# Shaping a minibinder against an OsmC family protein

The target is an OsmC family protein from Actinomycetes.

Target sequence: MSENTQPQPAQPDDAADVAASTAPSSEDAASAARTEDPGYRSVTIERIGQKRYRAVNAAGATLDFGQGEGLLSPVELLLAATAGCSAVDVDVVTSRRTEPESFAVEASAIKGTDETGRARLNDVELSFRVRFPDDGPGRQAERMVPRLVALSHDKDCTVSRTVEHPTSVTSRVE

Starting binder: SRVDRMIERLKKMVEKEETIEDKIELVEAYREMVEAMPEDFLSEEEFEELMRKINEILEELRREAS

Predicted structure:
């Protein structure tokens, strides 16, 4: 049953076949090389209920999402990741000077279509709404924000770079 | 290298700053951002090399300011 529906190392019946079938296939070698790459990053999505999902990373950190009340959608996770990348950069610098009175970054975009009628988000914009105490350190932090936003963009943030410069998305079923 | 490209972009931004003090402030901010990066963002080797090069730039600017 499962042997007929999914190729695994075959069940060889002799020494030559055993040796051949236990050797890595080219797909197995490519998969091992990918996961051993120092740049390899991975997140798993588990279904935990109707339209409810849990993202889990290798360290066990989780985030629930899906469709419905109290849940962010996959599109909103993309926006959150984009805003979060820059928000953390700015916060880390300004917070060393002073604690903000408030700190919010909104990521927004327009859902539309490309030239072929396929859906996508266009014109992602980050809006920084940050306030600081009206004192020396606070004025320093406030003055820095526009420069820090520019610096964060140019710091080679993987999330923003990936959104701005398309990469491949491929699928395989195991 | 990835680190070399990151440093080149930083240098371009530093060139646009008006004063040596502003240049130093910007490089210090960049270092703080790099120090706070998630552990999986750069390899350990990339992180150490990037920090070393940032500190070299900062030392050079501080010498220029004195």
């Amino acid at each position: 049953m499962s042997e007929n529906t999914q190729p695994q190392p075959a069940q060889p019946d002799d020494a030559a076949d055993v040796a051949a079938s236990t050797a890595p296939s080219s797909e197995d070698a490519a998969s091992a090389a990918r996961t051993e790459d120092p740049g390899y990053r991975s997140v798993t999505i588990e279904r935990i209920g109707q339209k409810r999902y849990r993202a889990v990373n290798a360290a066990g950190a989780t985030l629930d999402f899906g469709q419905g009340e109290g849940l962010l959608s996959p599109v909103e996770l993309l926006l959150a990741a984009t805003a979060g990348c820059s928000a953390v950069d700015v916060d880390v610098v300004t917070s060393r000077r002073t604690e903000p009175e408030s700190f919010a970054v909104e990521a927004s975009a327009i859902k539309g279509t490309d030239e072929t009628g396929r859906a996508r988000l266009n014109d992602v914009e980050l809006s920084f709404r940050v306030r600081f105490p009206d004192d020396g350190p606070g004025r320093q932090a406030e003055r820095m924000v526009p420069r820090l936003v520019a610096l964060s963009h140019d710091k080679d943030c993987t999330v923003s770079r990936t959104v701005e410069h398309p990469t491949s998305v491929t699928s395989r079923v195991e | 290298s990835r680190v070399d490209r990151m440093i080149e972009r930083l240098k371009k931004m530093v060139e646009k700053e008006e004063t040596i003090e502003d240049k130093i402030e910007l490089v210090e901010a960049y270092r703080e951002m790099v120090e706070a990066m998630p552990e999986d963002f750069l390899s350990e080797e990339e992180f150490e090399e990037l920090m070393r090069k940032i500190n070299e730039i900062l030392e050079e600017l501080r010498r220029e300011a004195s």

Every structure and outcome here is computed, with no laboratory measurement behind it.

## The middle of the binder's second helix

Trial 1 makes two substitutions in the binder's second helix, D22L and M33W. Asp22 forms a backbone hydrogen bond with the target's Arg147, while Met33 nestles among the target's Asp89, Val93, Leu148, Leu151, Ser152 and Lys155. Against the starting design, the pair is predicted to give a far poorer binder. Leu22 only grazes the target, and Trp33 hydrogen-bonds to Asp89 but loses the valine and both leucines. A rigid indole probably cannot follow a hollow that suits flexible methionine. The starting sequence remains the working design.

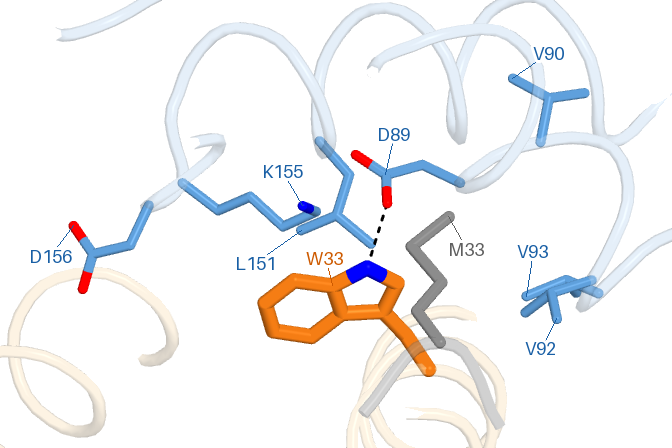
Close-up of M33W, with the old side chain gray, the new one orange and target residues, including Asp89, Val93, Leu151 and Lys155, blue. Here and below, any dashes link polar atoms that lie close in one sampled model; the discussion ignores those that don't recur across predictions.

Trial 2 combines A29M and M37W. The binder's Ala29 touches the target's Val93, and Met37, in the loop after the second helix, rests on the target's Lys155. Swapping these in should leave an about equally good binder. Met29 reaches on to the target's Met144, Arg147 and Leu148, and Trp37 adds a hydrogen bond to Asp89. Contacts elsewhere slip, perhaps cancelling these gains. Neither substitution is kept.

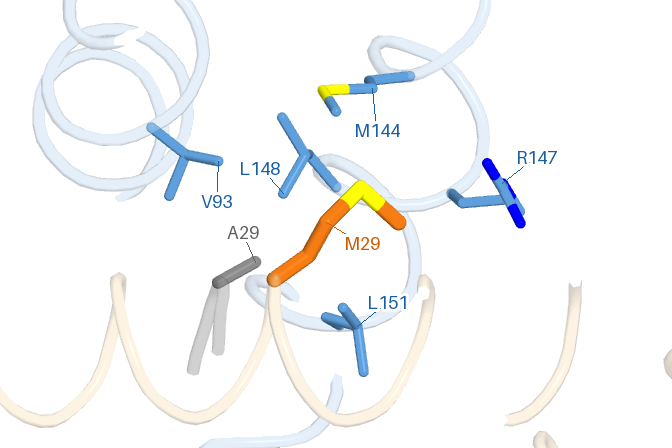
A29M beside the target's Val93, Met144, Arg147 and Leu148.

Trial 3 pairs Y30F with M33W. The binder's Tyr30 lies against the target's Leu151 and Lys155, which Met33 also touches. Given both substitutions, the binder will likely bind far worse, and they are discarded. The complex cannot be modelled with confidence, so there are no new contacts to read. Tryptophan at 33 is the common suspect with trial 1, though it is never tested alone.

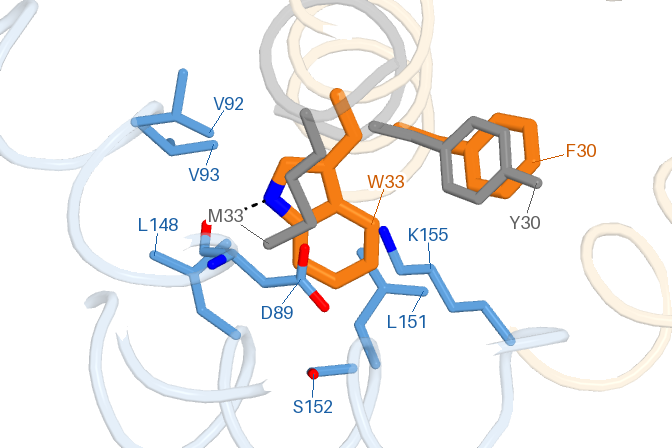
M33W and Y30F with the target's Asp89, Val93, Leu151 and Lys155.

## The edge facing the target's Arg96 and Arg97

Trial 4 introduces E32K and E35Q in the second helix. Glu32 leans on the target's Arg96 and forms a salt bridge with Arg97, while Glu35 pairs with Arg96. The prediction is a much worse binder, so both glutamates stay. Lys32 reaches the target's Val92 and Val93 but brings positive charge close to Arg96, and Gln35 has no lasting contact. Replacing attraction with repulsion is the likely cost.

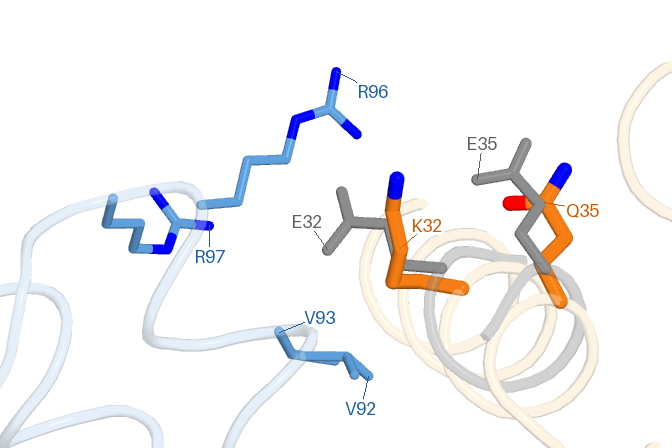
E32K and E35Q near the target's Arg96 and Arg97.

Trial 5 puts E32K with E17I, which replaces a loop glutamate salt-bridged to the target's Arg147. Following these substitutions, the target is expected to be bound far worse than by the working design. Ile17 merely brushes Arg147, Lys32 again sits near Arg96, and the binder's Glu35 loses its bridge. The recurrence suggests that this arginine-rich edge disfavors positive charge. Both are dropped.

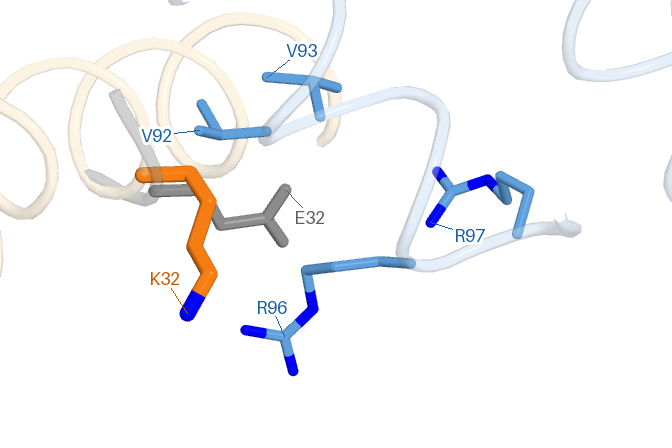
E32K beside the target's Val92, Val93, Arg96 and Arg97.

## The second helix and the loop beyond it

Trial 6 applies M33K and F41Y. Met33 occupies its largely greasy hollow, and the binder's loop residue Phe41 touches the target's Cys157. With these in place, the binder is predicted to bind much more loosely. Lys33 forms salt bridges with the target's Asp89 and Asp156 but abandons Val93, Leu148 and Leu151, while Tyr41 only skims the surface. As with tryptophan, new polar bonds seem a poor exchange for hydrophobic packing. The working design stands.

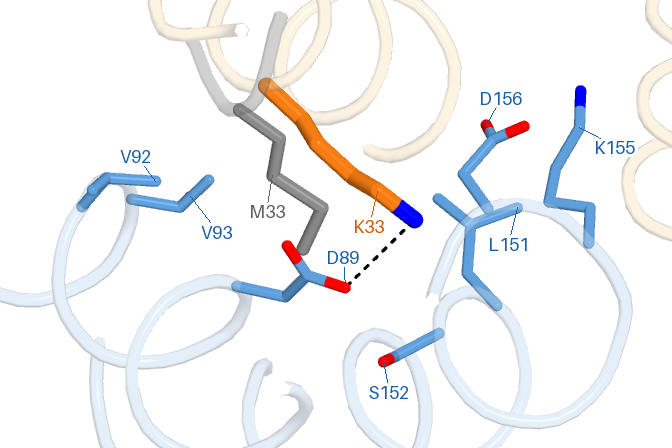
M33K with the target's Asp89, Val93, Leu151, Lys155 and Asp156.

Trial 7 makes R2Q and L26W. Arg2, in the binder's first helix, pairs with the target's Asp156, and Leu26, in the second, touches the target's Leu151. Against the working design, this is predicted to be a poorer binder, and it is set aside. Gln2 holds no steady contact. Trp26 lies on the target's Met144, Arg147 and Leu148, while the binder's Asp22 and Glu25 lose their bonds to Arg147. Crowding by the ring, the missing charge at position 2, or both could be responsible.

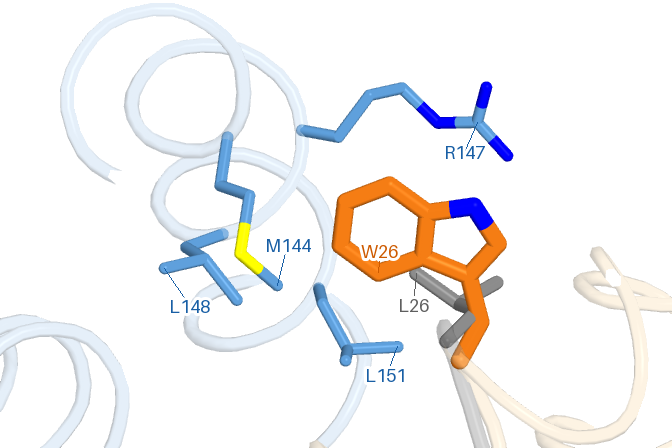
L26W among the target's Met144, Arg147, Leu148 and Leu151.

Trial 8 combines A29I and F41L, replacing the binder's contacts with the target's Val93 and Cys157, respectively. Swapping these in is expected to leave a far weaker binder. Ile29 adds the target's Met144, Leu148 and Leu151, and Leu41 adds Thr158, but the binder's Met33 loses Val93 and Glu25 loses Gln140 and Met144. Since methionine was tolerated at 29, isoleucine's stiff branching may be what displaces its neighbors, though Leu41 could contribute. Neither is retained.

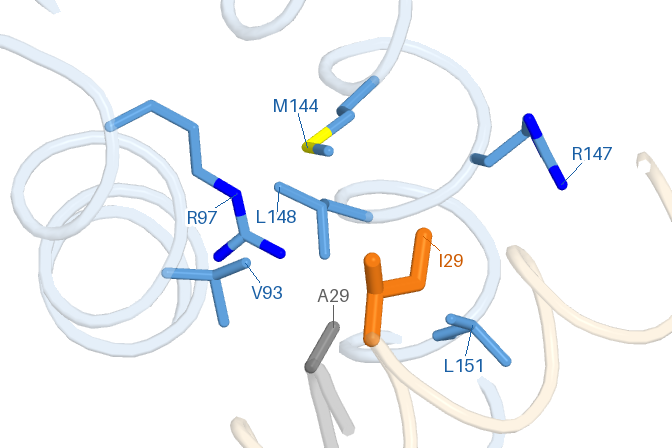
A29I facing the target's Val93, Met144, Leu148 and Leu151.

Trial 9 joins Y30F to I57V. Tyr30 rests on the target's Leu151 and Lys155, whereas Ile57, in the binder's third helix, has no steady target contact. So altered, the binder will likely bind about as before. Phe30 keeps both partners and Val57 stays off the interface. The hydroxyl therefore seems dispensable, which points further toward Trp33 in trial 3. The working design is unchanged.

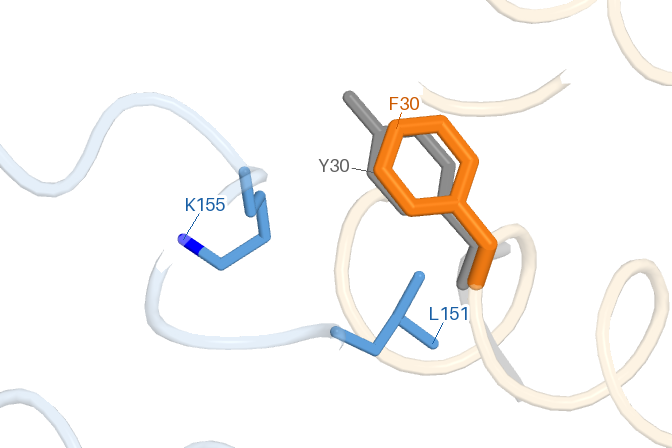
Y30F against the target's Leu151 and Lys155.

## The first helix and nearby positions

Trial 10 tries L10F and E32N. Leu10, in the binder's first helix, hardly reaches the target's Leu151, while Glu32 bridges to the target's Arg97. The computed verdict is a worse binder, and the pair is dropped. Phe10 now settles on Leu151, and Asn32 keeps a hydrogen bond to Arg97 without the charge. A neutral amide is probably a weaker partner for arginine than a carboxylate is.

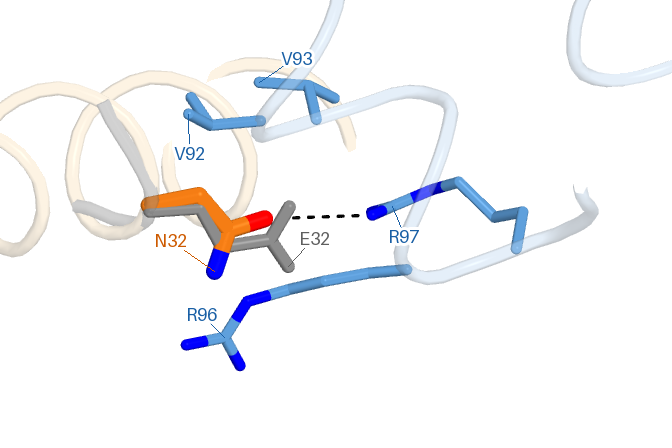
E32N near the target's Arg96 and Arg97.

Trial 11 makes E25L and L42Y. The binder's Glu25 hydrogen-bonds to the target's Gln140, touches Met144 and pairs with Arg147; its loop residue Leu42 has no regular partner. After these substitutions, the target should be bound about as well as by the working design. Both new side chains only graze the target, and the binder's Arg9 loses its bridge to the target's Asp156. The contacts do not explain why so much loss is tolerated. Neither substitution is carried forward.

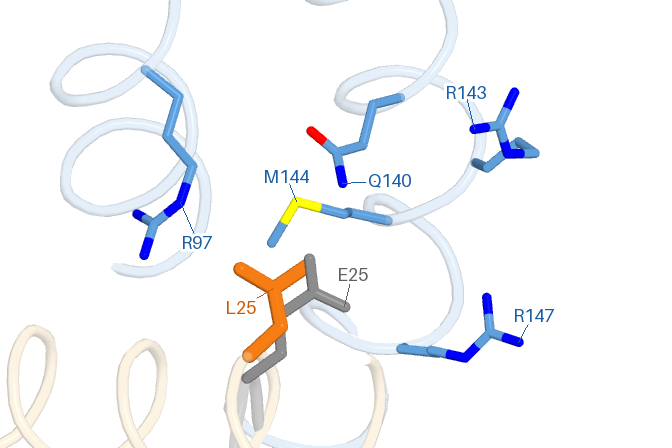
E25L with the target's Gln140, Met144 and Arg147.

Trial 12 pairs L10F with M13L in the first helix. Leu10 is at the edge of contact with the target's Leu151, and Met13 lies across the target's Ala150, Leu151 and Asp154. This variant is predicted to bind more tightly, and it becomes the working design. Phe10 and Leu13 both press on Leu151, although Leu13 gives up Ala150 and the binder's Arg9 loses a hydrogen bond to the backbone of Asp154. Fuller hydrophobic cover of Leu151 is a plausible reason, but the credit belongs to the pair.

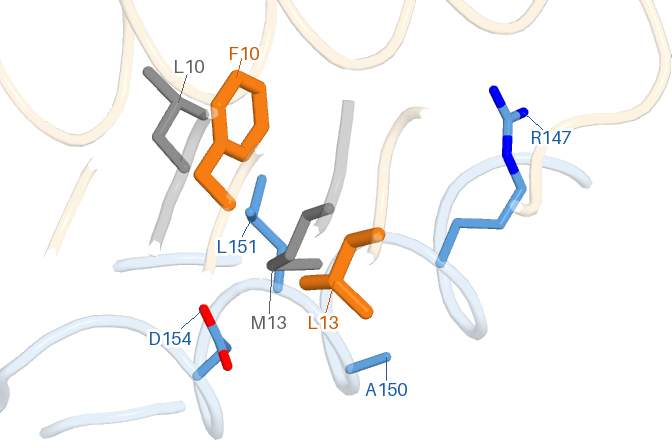
M13L and L10F around the target's Ala150, Leu151 and Asp154.

Trial 13 introduces R9Y and E25A. The binder's Arg9 now touches the target's Asp154 and bridges to Asp156, while Glu25 holds the target's Gln140, Met144 and Arg147. Against the new working design, the result is predicted to be a far poorer binder, and it is discarded. Tyr9 keeps only Asp154, Ala25 touches nothing steadily, and the binder's Leu13 slips off Asp154. Both salt bridges also vanished in trial 11 without evident cost, so their loss alone is an incomplete explanation.

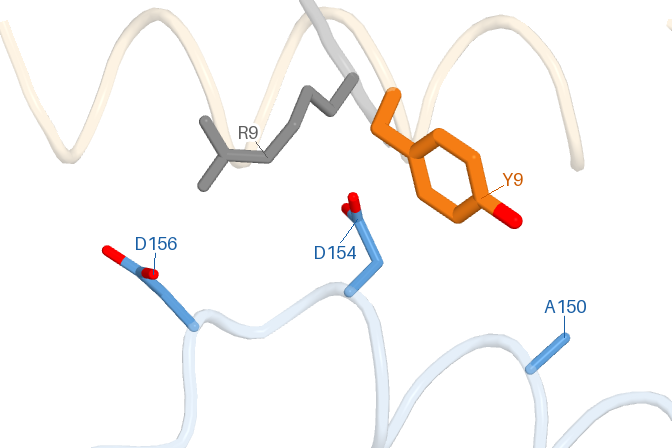
R9Y beside the target's Ala150, Asp154 and Asp156.

Trial 14 combines E15A and M37Q. Glu15, in the binder's first helix, has no lasting target contact, and Met37 rests on the target's Lys155. Swapping these in is expected to give a stronger binder, and both join the working design. Gln37 lies against the target's Val88 and hydrogen-bonds to Asp89, while the binder's Glu35 lets go of the target's Arg96. Trp37 also bonded to Asp89, with no net gain, so glutamine's slimmer shape may matter. Ala15 stays clear of the target but could help by favoring the helix.

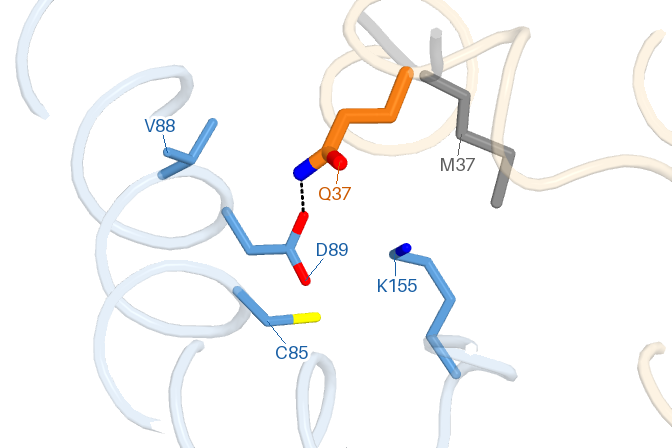
M37Q with the target's Cys85, Val88, Asp89 and Lys155.

## Outer positions and the second helix's flanks

Trial 15 makes E8A and E56A, in the binder's first and third helices, where neither glutamate has a steady target partner. Given these, the binder will likely bind much as before. The alanines are equally uninvolved, which probably explains the indifference, despite some shuffling of contacts elsewhere. They are not kept.

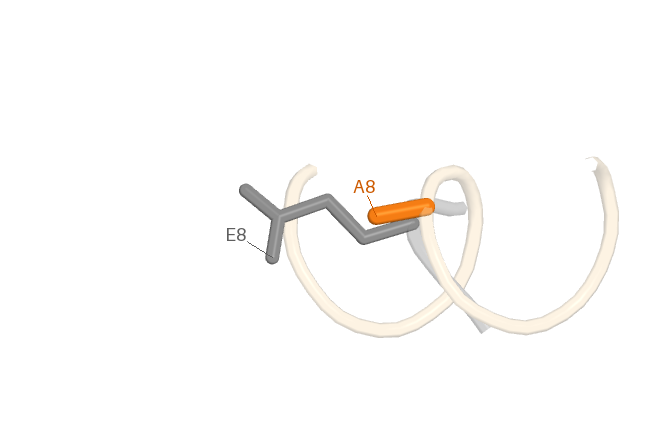
E8A, with no target residue close enough to be drawn.

Trial 16 changes the binder's loop with D40N and F41Y. In the working design, Asp40 pairs with the target's Lys155, and Phe41 only brushes the target's Arg41. The prediction is a roughly neutral change, so the loop stays as it is. Asn40 hydrogen-bonds to the backbone of the target's Thr158, and Tyr41 remains marginal. The loop seems able to trade one polar contact for another.

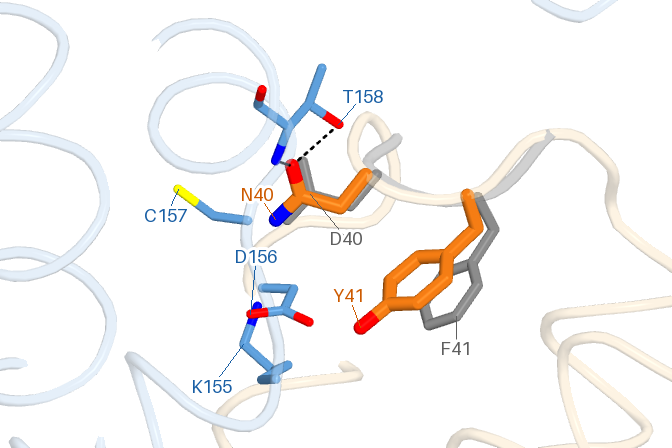
D40N and F41Y near the target's Lys155, Asp156, Cys157 and Thr158.

Trial 17 applies L26V and Y30N. The binder's Leu26 now only skims the target's Arg147 and Leu151, while Tyr30 covers Leu151 and Lys155. Following these substitutions, the target is predicted to be bound far worse, and both are dropped. Val26 stays peripheral, Asn30 loses Lys155, and the binder's Leu13 comes off Leu151. Since phenylalanine was tolerated at 30, losing the ring probably loosens this hydrophobic cluster, although both new residues are also poorer helix formers.

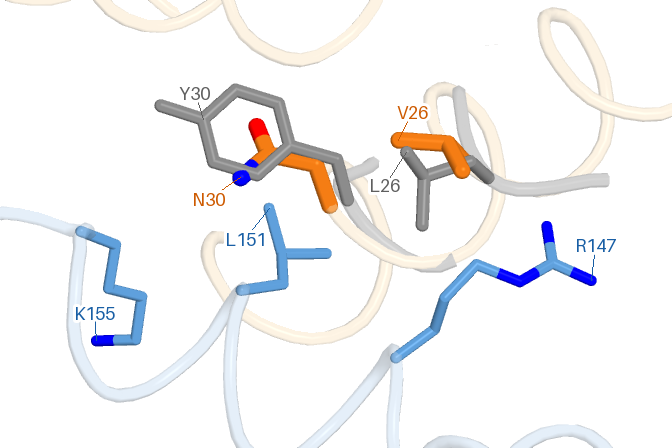
Y30N and L26V with the target's Arg147, Leu151 and Lys155.

Trial 18 pairs E32I with F41Y. The binder's Glu32 now bridges to both Arg96 and Arg97 of the target, and Phe41 scarcely touches the target. With these in place, the binder is expected to bind more loosely, so neither is kept. Ile32 lies on the target's Val92, Val93 and Arg96 without any salt bridge, and Tyr41 stays marginal. Because F41Y was tolerated in trial 16, the lost negative charge is the likelier cause.

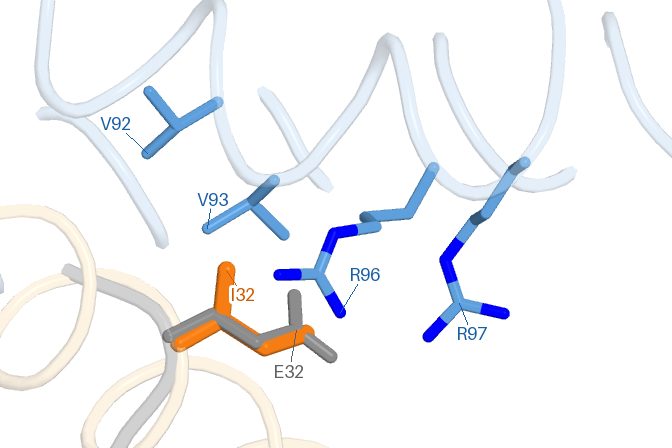
E32I beside the target's Val92, Val93, Arg96 and Arg97.

## What this target wants from a binder

The best design is the one from trial 14, carrying L10F, M13L, E15A and M37Q. Its interface is modelled with confidence, and it is predicted to bind better than the starting design.

Final binder: SRVDRMIERFKKLVAKEETIEDKIELVEAYREMVEAQPEDFLSEEEFEELMRKINEILEELRREAS

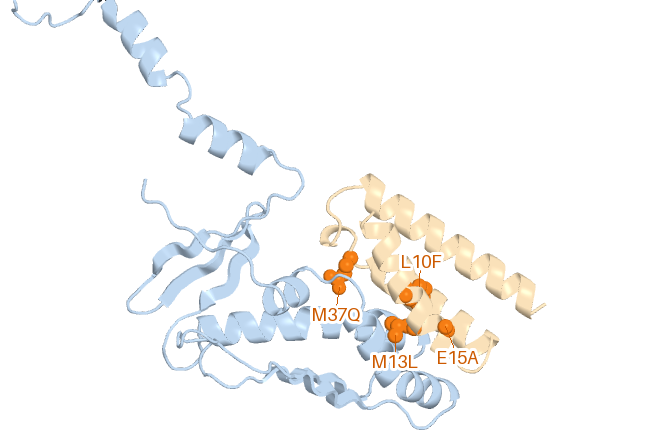
The whole final complex, with the target pale blue, the binder pale orange and side chains that differ from the start as orange spheres.

The predictions favor a hydrophobic center around the target's Leu151, supplied by the binder's Phe10, Leu13, an aromatic ring at 30 and flexible Met33, which also reaches the target's Val93 and Leu148. Beside it, they favor glutamate at binder position 32, facing the target's Arg96 and Arg97, and glutamine at 37, tested together with Ala15, meeting the target's Val88 and Asp89.

At the rim, the binder's Arg2 and Arg9 complement the target's Asp156, and its Glu17 and Glu25 complement Arg147, though not every such bridge appears essential. Binder positions 8, 40, 42, 56 and 57 tolerate the substitutions tried.

The predictions disfavor tryptophan or lysine at 33, any tested replacement of the negative charge at 32, and asparagine at 30 with valine at 26. Tryptophan at 26 and isoleucine at 29 also call for caution, since their extra contacts come with losses for their neighbors. Every trial changes two residues, so these preferences remain inferences, firmest where the same pattern recurs.